# Learning what eL22 asks of an antibody

The target is the large ribosomal subunit protein eL22 from Bacillariophyta, the diatoms. The binder is an antibody Fv, one heavy and one light variable domain, and residues are numbered sequentially along each chain.

Target sequence: MVKGKKSIVKFVIDCTQPVDDKVLDVAQFEKYLHDRLKIGGKTGQLATSGVVLSRDRTKLTVASPAELGFSKRQLKYLSKRYLKKQQLKNYMRVVAASKNSYEMRYYAISGGDGDDEE

Starting design: VH: EVQLQQSGPELEKPGASVKISCKASGYISSRSVMNWVKQSNGKSLEWIGNILIGDGKTSYNQKFKGRATLTVDKSSSTAYMQLKSLTSEDSAVYYCARRKSLFMPAEYWGQGTTLTVSS VL: DIQMTQSPASLSASVGETVTITCRASKNVHIFVAWYQQKQGKSPQLLVYNADILGEGVPSRFSGSGSGTQFSLKINSLQPEDFGSYYCQHTAGTLLTFGGGTKLEIK

The predicted pose of the binder on its target:
Amino acid sequence: MVKGKKSIVKFVIDCTQPVDDKVLDVAQFEKYLHDRLKIGGKTGQLATSGVVLSRDRTKLTVASPAELGFSKRQLKYLSKRYLKKQQLKNYMRVVAASKNSYEMRYYAISGGDGDDEE
Amino acid sequence: EVQLQQSGPELEKPGASVKISCKASGYISSRSVMNWVKQSNGKSLEWIGNILIGDGKTSYNQKFKGRATLTVDKSSSTAYMQLKSLTSEDSAVYYCARRKSLFMPAEYWGQGTTLTVSS
Amino acid sequence: DIQMTQSPASLSASVGETVTITCRASKNVHIFVAWYQQKQGKSPQLLVYNADILGEGVPSRFSGSGSGTQFSLKINSLQPEDFGSYYCQHTAGTLLTFGGGTKLEIK
């Protein structure tokens, strides 16, 4: 067990492509995440759990205490739901960009499959 | 600002090939897409294909698949369109046009290159 | 595979009039439609993208609207420089199509 002062894990969603193309409002997406992210099965618990959702231009960061076990998968799930809500599901995907990050990316240029996979 | 300068008019015979160049000035990001468009009789605009500047991936209108080849030379900031097996129906004005990304429109257009294919 | 059906093919109007050009997509294209103006002897120029966003420097008398399959370009109070050809284009992804064009002529 790490005794160290609050270890923080950061998770990032890079929304640069759709934000730069004016098809996604990152402030609205930030609010969507803020209202729907769950801690201990409950929404509205970010501040009380020490979880900080912040935005740097076109990227959103969730900073969480490491011991809390914040779910990266929840972040992907809500991002995909938001793309569906914005009618972008058929044009964009949420892909893992690194261990602690996701990126919203257009479908591949060749587009042969045209499918959205889990 | 981005400016696109195309190569000059081409006169060719049926069955020949042509290669049209499109030199870009100004900033072109790796997300940019070079579009190629045909205009026949000063009317119909017909999309030929796209090339993604960053990785060279291409997509083609099915009508031009197998005849059109799009390439890019990043070192000279020049895109190329090669069209082979020419017929008189290929006589048209050809444009290059730059899109900022895959879902953005063509914001900058070249001046056009007239191709005449005469029998 | 998306067809863009543009109408009318030609239109005569006087300076000062308001005109509307329409474009129908054969499939839902969300907001991904652009409009271009082409004056005789010139390259096309962007007017509208994402259905209703004006391009840089485009006069406010131009406006776009629509989503899904139905789109319109409206030109309020036509000016002499507005006569020429107009094209819609579906812009989503890698397979693009243009509408057939509308020639706007002075009456």

At the start, the two chains share a patch of the target built from D20, D21, K22 and V23, the stretch from Q86 to Y91, and the strand and loop from Y106 to S110. Heavy R31 pairs its positive charge with target D20 and lies along Q17. In the heavy CDR-H3 loop, S101 hydrogen-bonds to D21, L102 meets I109, and F103 sits against Y91 and Y106. On the light chain, H30 and F32 gather around Y91, while T94 reaches I109.

Every structure and every shift in binding described here is a computer model's prediction; none has been measured.

Each variant is built on the baseline, the best design so far.

## Heavy S59→N, heavy F103→W, light T94→Q

Three loops change together: CDR-H2 gains an amide, CDR-H3 a larger aromatic ring, and CDR-L3 a longer polar side chain. Does more reach help?

The variant scores below the baseline, which stays as it is. Heavy W103 keeps Y91 and Y106 and adds L88 and M92. Light T94, however, had a side-chain hydrogen bond to the backbone of I109 as well as contact with that residue, and Q94 merely grazes S110. Heavy 59 is marginal both before and after, and light I53 lets go of K22. The lost light-chain contacts may outweigh the tryptophan's gains, but the three substitutions cannot be separated.

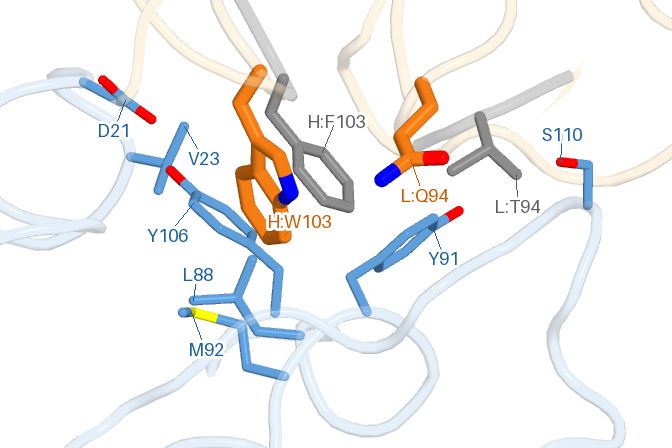
Heavy F103→W and light T94→Q near target residues D21, V23, L88, Y91, M92, Y106 and S110, with the old side chains gray, the new ones orange and the target blue. The close-ups each come from a single predicted structure, whose polar contacts are dashed; the text counts only contacts that most of the models share.

## Light F32→L

Leucine is greasy like phenylalanine, but smaller and without a ring. Is greasiness enough in CDR-L1?

This variant also scores below the baseline, and F32 is kept. The phenylalanine touches V23, L88 and Y91; the leucine holds only Y91. The complex shifts: heavy F103 picks up V23 and M92, but heavy K100 loses its hydrogen bond to the backbone of D20, and light H30 loses Y91. The likely reason is size, since leucine fills less of this greasy pocket.

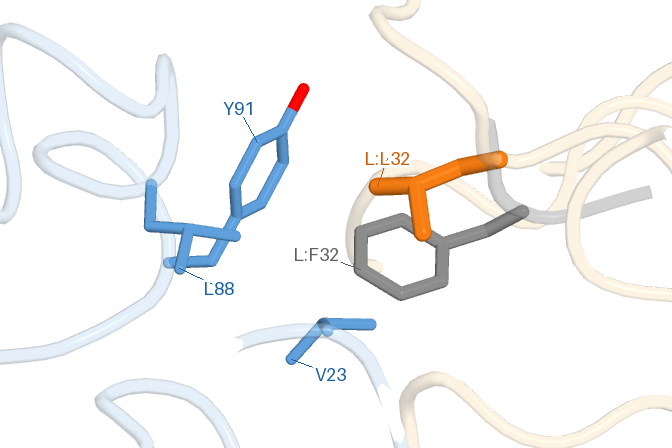
Light F32→L beside target residues V23, L88 and Y91.

## Heavy F103→Y

Tyrosine keeps the ring of phenylalanine and adds a hydroxyl group. What does one polar group do at the heart of CDR-H3?

The variant scores above the baseline, so Y103 is carried forward. It rests against Y91 and Y106 just as F103 did. Elsewhere the trade is mixed: the backbone of light N28 gains a hydrogen bond to Y91, while light Y49 loses its bond to K22 and T94 loses its firm contact with I109. The listed contacts do not fully explain the gain, though a ring edged with a polar group plausibly suits a site that mixes tyrosines with exposed backbone.

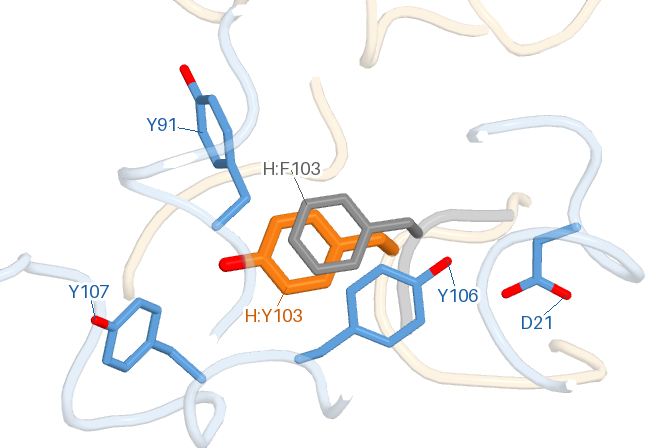
Heavy F103→Y with target residues D21, Y91, Y106 and Y107.

## Light H30→R

Arginine is longer than histidine and carries a full positive charge. Can CDR-L1 use it?

The variant scores far below the baseline, and H30 stays. The histidine sits against Q87 and Y91. With arginine there, the model no longer settles on an arrangement it trusts, so no new contacts can be read. A longer, fully charged side chain probably fits poorly where the histidine nestles against an aromatic ring.

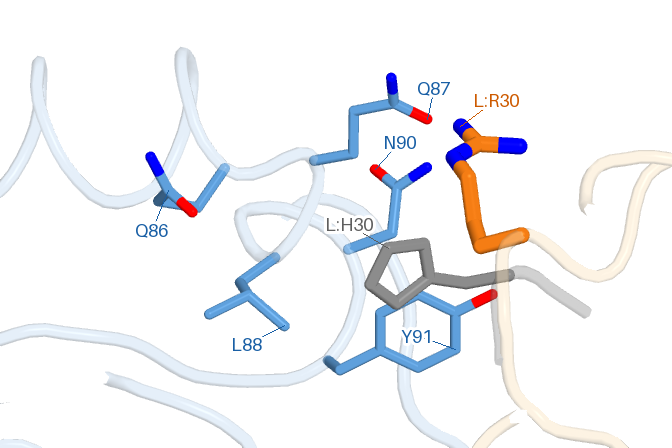
Light H30→R near target residues Q86, Q87, L88, N90 and Y91.

## Light V29→I, light H30→S, light T94→D

Here CDR-L1 receives a slightly bulkier greasy residue and a small polar one, while CDR-L3 receives a negative charge. Does the combination sit well?

It scores far below the baseline, which is unchanged. Yet the contacts look respectable: S30 still meets Q87 and Y91 and even adds a side-chain hydrogen bond to the backbone of Q87. Position 29 grazes Y91 either way, and D94 only brushes A108, I109 and S110. Nothing in these contacts accounts for so large a drop, and no single substitution can be blamed.

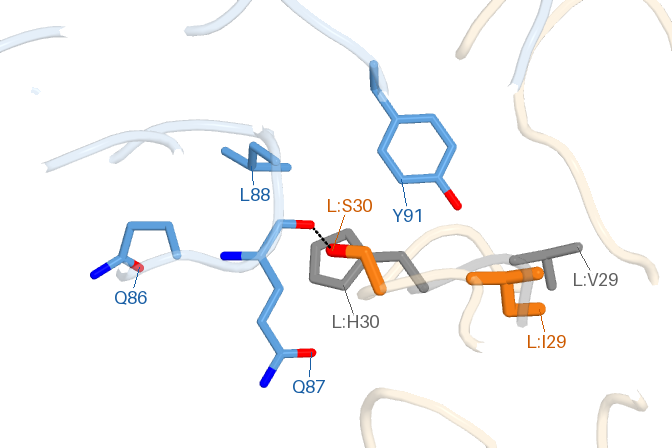
Light V29→I and H30→S with target residues Q86, Q87, L88 and Y91.

## Light N28→P, light A92→I, light T94→V

Now three light-chain positions turn less polar or bulkier: proline in CDR-L1, and isoleucine and valine in CDR-L3. Does a greasier light chain suit this surface?

The variant scores above the baseline, and all three substitutions are carried forward. I92 keeps A92's contact with Y91 and adds S110. V94, where T94 had only grazed I109, rests on A108 and shares a backbone-to-backbone hydrogen bond with it. P28 retains the backbone hydrogen bond to Y91, and heavy L102 now also reaches A108. Added greasy surface in CDR-L3 is a reasonable explanation, though the three changes arrive together.

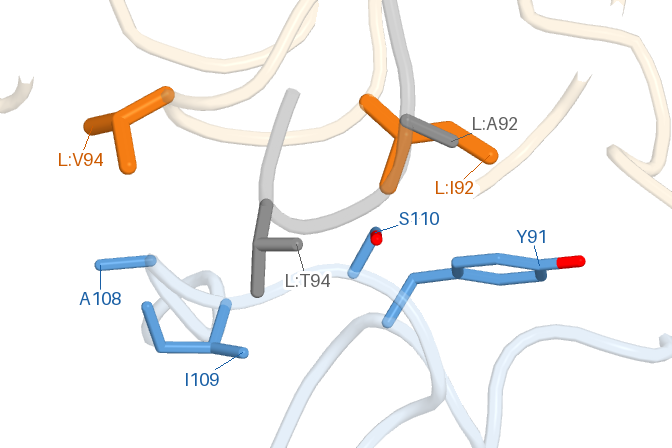
Light A92→I and T94→V near target residues Y91, A108, I109 and S110, with the old binder laid onto the new arrangement.

## Light P28→V

Valine replaces the newly arrived proline in CDR-L1. Is proline itself needed?

The variant scores level with the baseline, and P28 is kept. The backbone hydrogen bond to Y91 disappears, leaving V28 just grazing that tyrosine, yet the prediction hardly moves. That bond appears to contribute little.

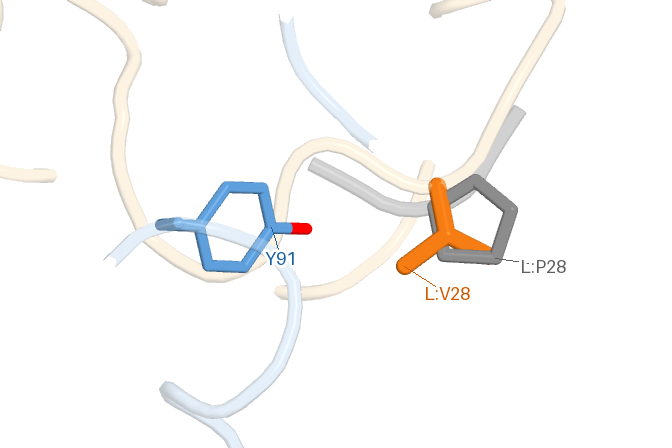
Light P28→V beside target residue Y91.

## Heavy S101→M, heavy L102→I, light I92→T

Two neighbors in CDR-H3 change, one from polar to greasy and one to a differently branched greasy residue, while CDR-L3 swaps isoleucine for a smaller, more polar threonine. Can the center absorb all this?

The variant scores far below the baseline, which stands. There, S101 hydrogen-bonds to D21, L102 touches Y106 and A108, and I92 touches Y91 and S110. None of the replacements gets a placement the model trusts. Methionine cannot replace serine's hydrogen bond to a charged partner, which may contribute, but the three effects remain tangled.

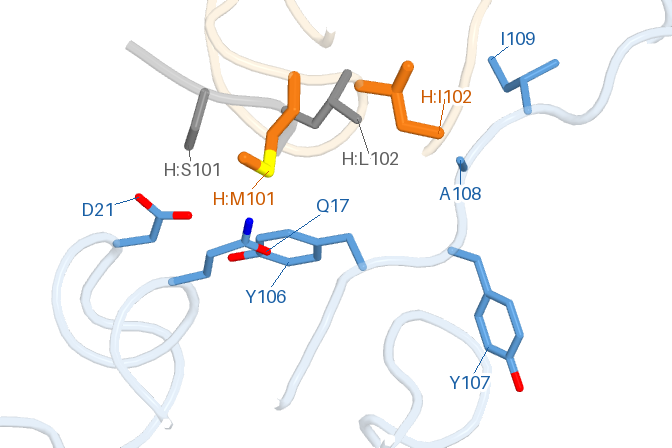
Heavy S101→M and L102→I with target residues Q17, D21, Y106, Y107, A108 and I109.

## Light V94→M

Methionine is longer and more flexible than valine, but still greasy. Does CDR-L3 notice?

Barely: the variant scores on a par with the baseline, and V94 stays. M94 keeps both the backbone-to-backbone hydrogen bond with A108 and the contact against it. Both side chains are greasy, which probably explains why they are interchangeable here.

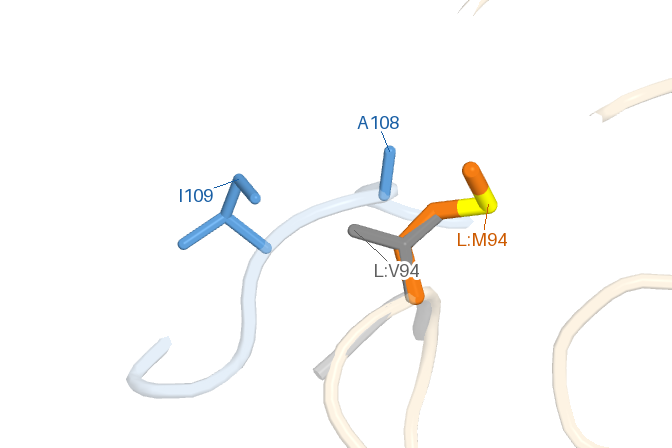
Light V94→M near target residues A108 and I109.

## Light P28→E

Position 28 now takes a negative charge. Will this spot in CDR-L1 accept it?

The variant scores about even with the baseline, and P28 remains. E28 still makes the hydrogen bond to Y91. Because that bond comes from the binder's backbone, the side chain probably matters little.

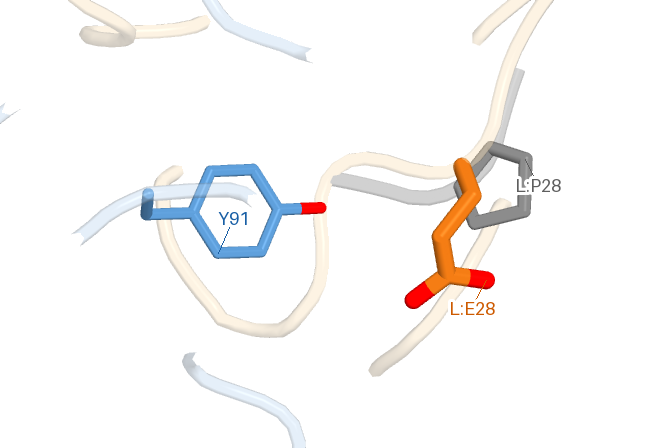
Light P28→E beside target residue Y91.

## Heavy L102→P, heavy E107→Q, light H30→S

Proline enters the middle of CDR-H3, a charge is removed further along the loop, and serine returns to light position 30. Does the interface hold its shape?

It scores far below the baseline, which is kept. The complex shifts. P102 meets I109 instead of Y106 and A108, heavy K100 loses its salt bridge with D21, and Y103 loses its hydrogen bond to the backbone of Y107. S30 still touches Y91 and bonds to the backbone of Q87, while position 107 has no steady target contact either way. Proline's rigidity may disturb the loop, but the variant does not isolate it.

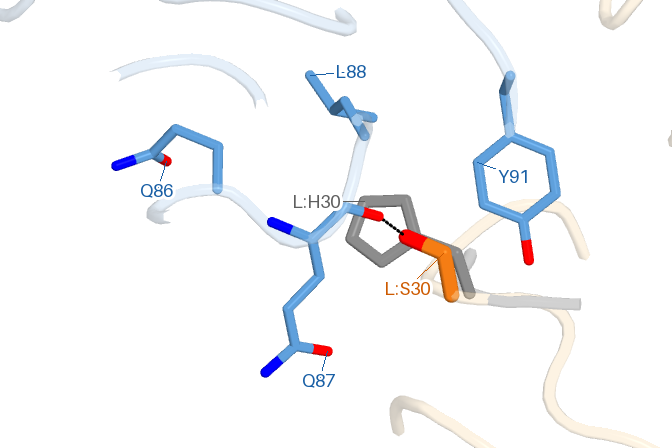
Light H30→S near target residues Q86, Q87, L88 and Y91.

## Heavy Y103→H, light P28→M, light V94→I

Histidine is a smaller, more polar ring than tyrosine; the two light-chain changes are greasy. Is any ring good enough at heavy 103?

The variant scores far below the baseline, so Y103, P28 and V94 all stay. Y103 lies against Y91 and Y106 and hydrogen-bonds to the backbone of Y107, but the model cannot place any of the three new residues with confidence. Histidine's smaller size may hurt, though this combination cannot prove it.

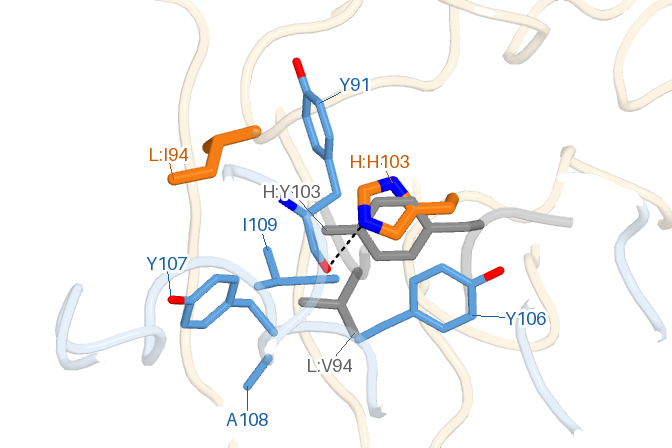
Heavy Y103→H and light V94→I with target residues Y91, Y106, Y107, A108 and I109.

## Heavy Y103→V

Valine, alone this time, removes both the ring and the hydroxyl. How much does the position depend on them?

Heavily, by this prediction: the variant scores far below the baseline, and Y103 is retained. V103 touches only Y106, giving up Y91 and the bond to Y107's backbone. The complex shifts, moving heavy L102 from Y106 and A108 to I109 and breaking light P28's bond to Y91, while light N50 gains one to the backbone of K22. A small side chain without a ring likely cannot span this tyrosine-rich spot.

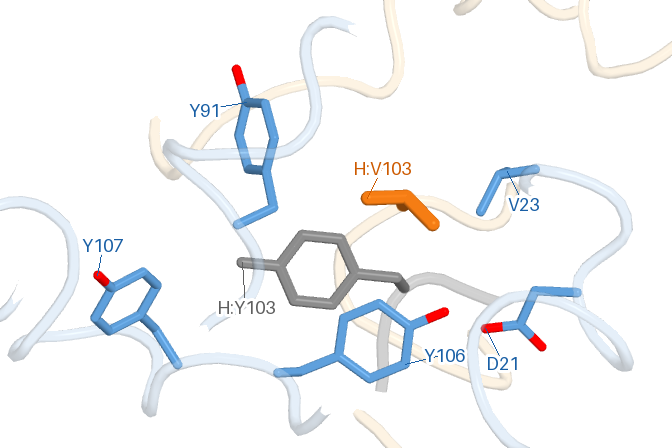
Heavy Y103→V near target residues D21, V23, Y91, Y106 and Y107.

## Heavy R31→G, light F32→Y, light I53→L

CDR-H1 loses an entire charged side chain, CDR-L1 gains a hydroxyl, and CDR-L2 exchanges one greasy residue for another. Can the edges be trimmed this way?

The variant scores far below the baseline, which holds. There, R31 lies along Q17 and forms a salt bridge with E103, F32 fills the space by V23, L88 and Y91, and I53 rests on K22. No replacement is placed reliably. Glycine cannot supply arginine's charge, a plausible part of the loss, but the others may share it.

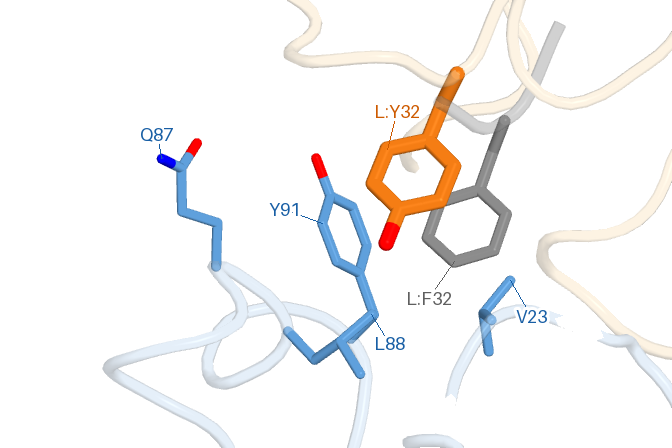
Light F32→Y with target residues V23, Q87, L88 and Y91.

## Heavy R31→S, heavy S101→E, light V94→A

The arginine gives way to a small polar residue, CDR-H3 gains a negative charge, and CDR-L3 loses some greasy bulk. Does the binder keep its footing?

The variant scores far below the baseline, which again stays. The binder settles in a different arrangement: S31 only skims Q87, E101 turns to Y91 instead of D21, and A94 shares a backbone hydrogen bond with D21 rather than A108. A glutamate facing the negatively charged D21 would be unfavorable, which may help explain the move, though the changes are inseparable.

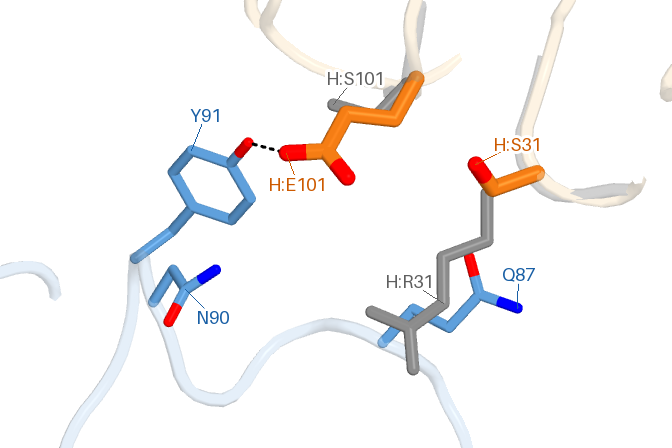
Heavy R31→S and S101→E near target residues Q87, N90 and Y91, with the old binder laid onto the new arrangement.

## The design that stands

The overall best is the baseline carrying heavy F103→Y and light N28→P, A92→I and T94→V. It scores far above the starting design, and its predicted interface is a confident one.

Final design: VH: EVQLQQSGPELEKPGASVKISCKASGYISSRSVMNWVKQSNGKSLEWIGNILIGDGKTSYNQKFKGRATLTVDKSSSTAYMQLKSLTSEDSAVYYCARRKSLYMPAEYWGQGTTLTVSS VL: DIQMTQSPASLSASVGETVTITCRASKPVHIFVAWYQQKQGKSPQLLVYNADILGEGVPSRFSGSGSGTQFSLKINSLQPEDFGSYYCQHTIGVLLTFGGGTKLEIK

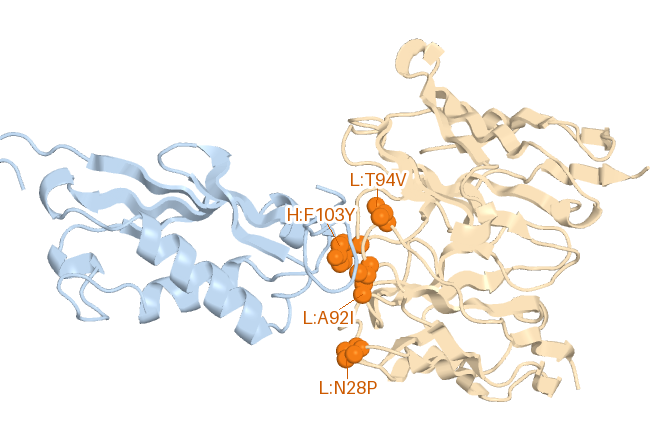
The whole final complex, with the target pale blue, the binder pale orange and the side chains that differ from the start as orange spheres.

## What this target wants from a binder

The predictions favor an aromatic center. Heavy 103 does best as tyrosine, against Y91 and Y106: phenylalanine scores lower and valine much lower, while tryptophan and histidine appear only in losing combinations. Light 32 favors phenylalanine over leucine; tyrosine there is untested on its own. Light 30 favors histidine and clearly disfavors arginine, while serine loses only in company.

Around that center, light 94 accepts valine or methionine against A108, and isoleucine at light 92 belongs to a winning combination. Light 28 is permissive, with proline, valine and glutamate scoring alike.

The target's acidic residues, D21 and E103, give heavy K100 and R31 charge partners, and heavy S101 bonds to D21. Keeping R31, S101 and L102 is the cautious choice, since every variant that changes them falls far behind, though always alongside other substitutions. Above all, the predictions advise against shrinking the central rings or putting a long charged side chain at light 30.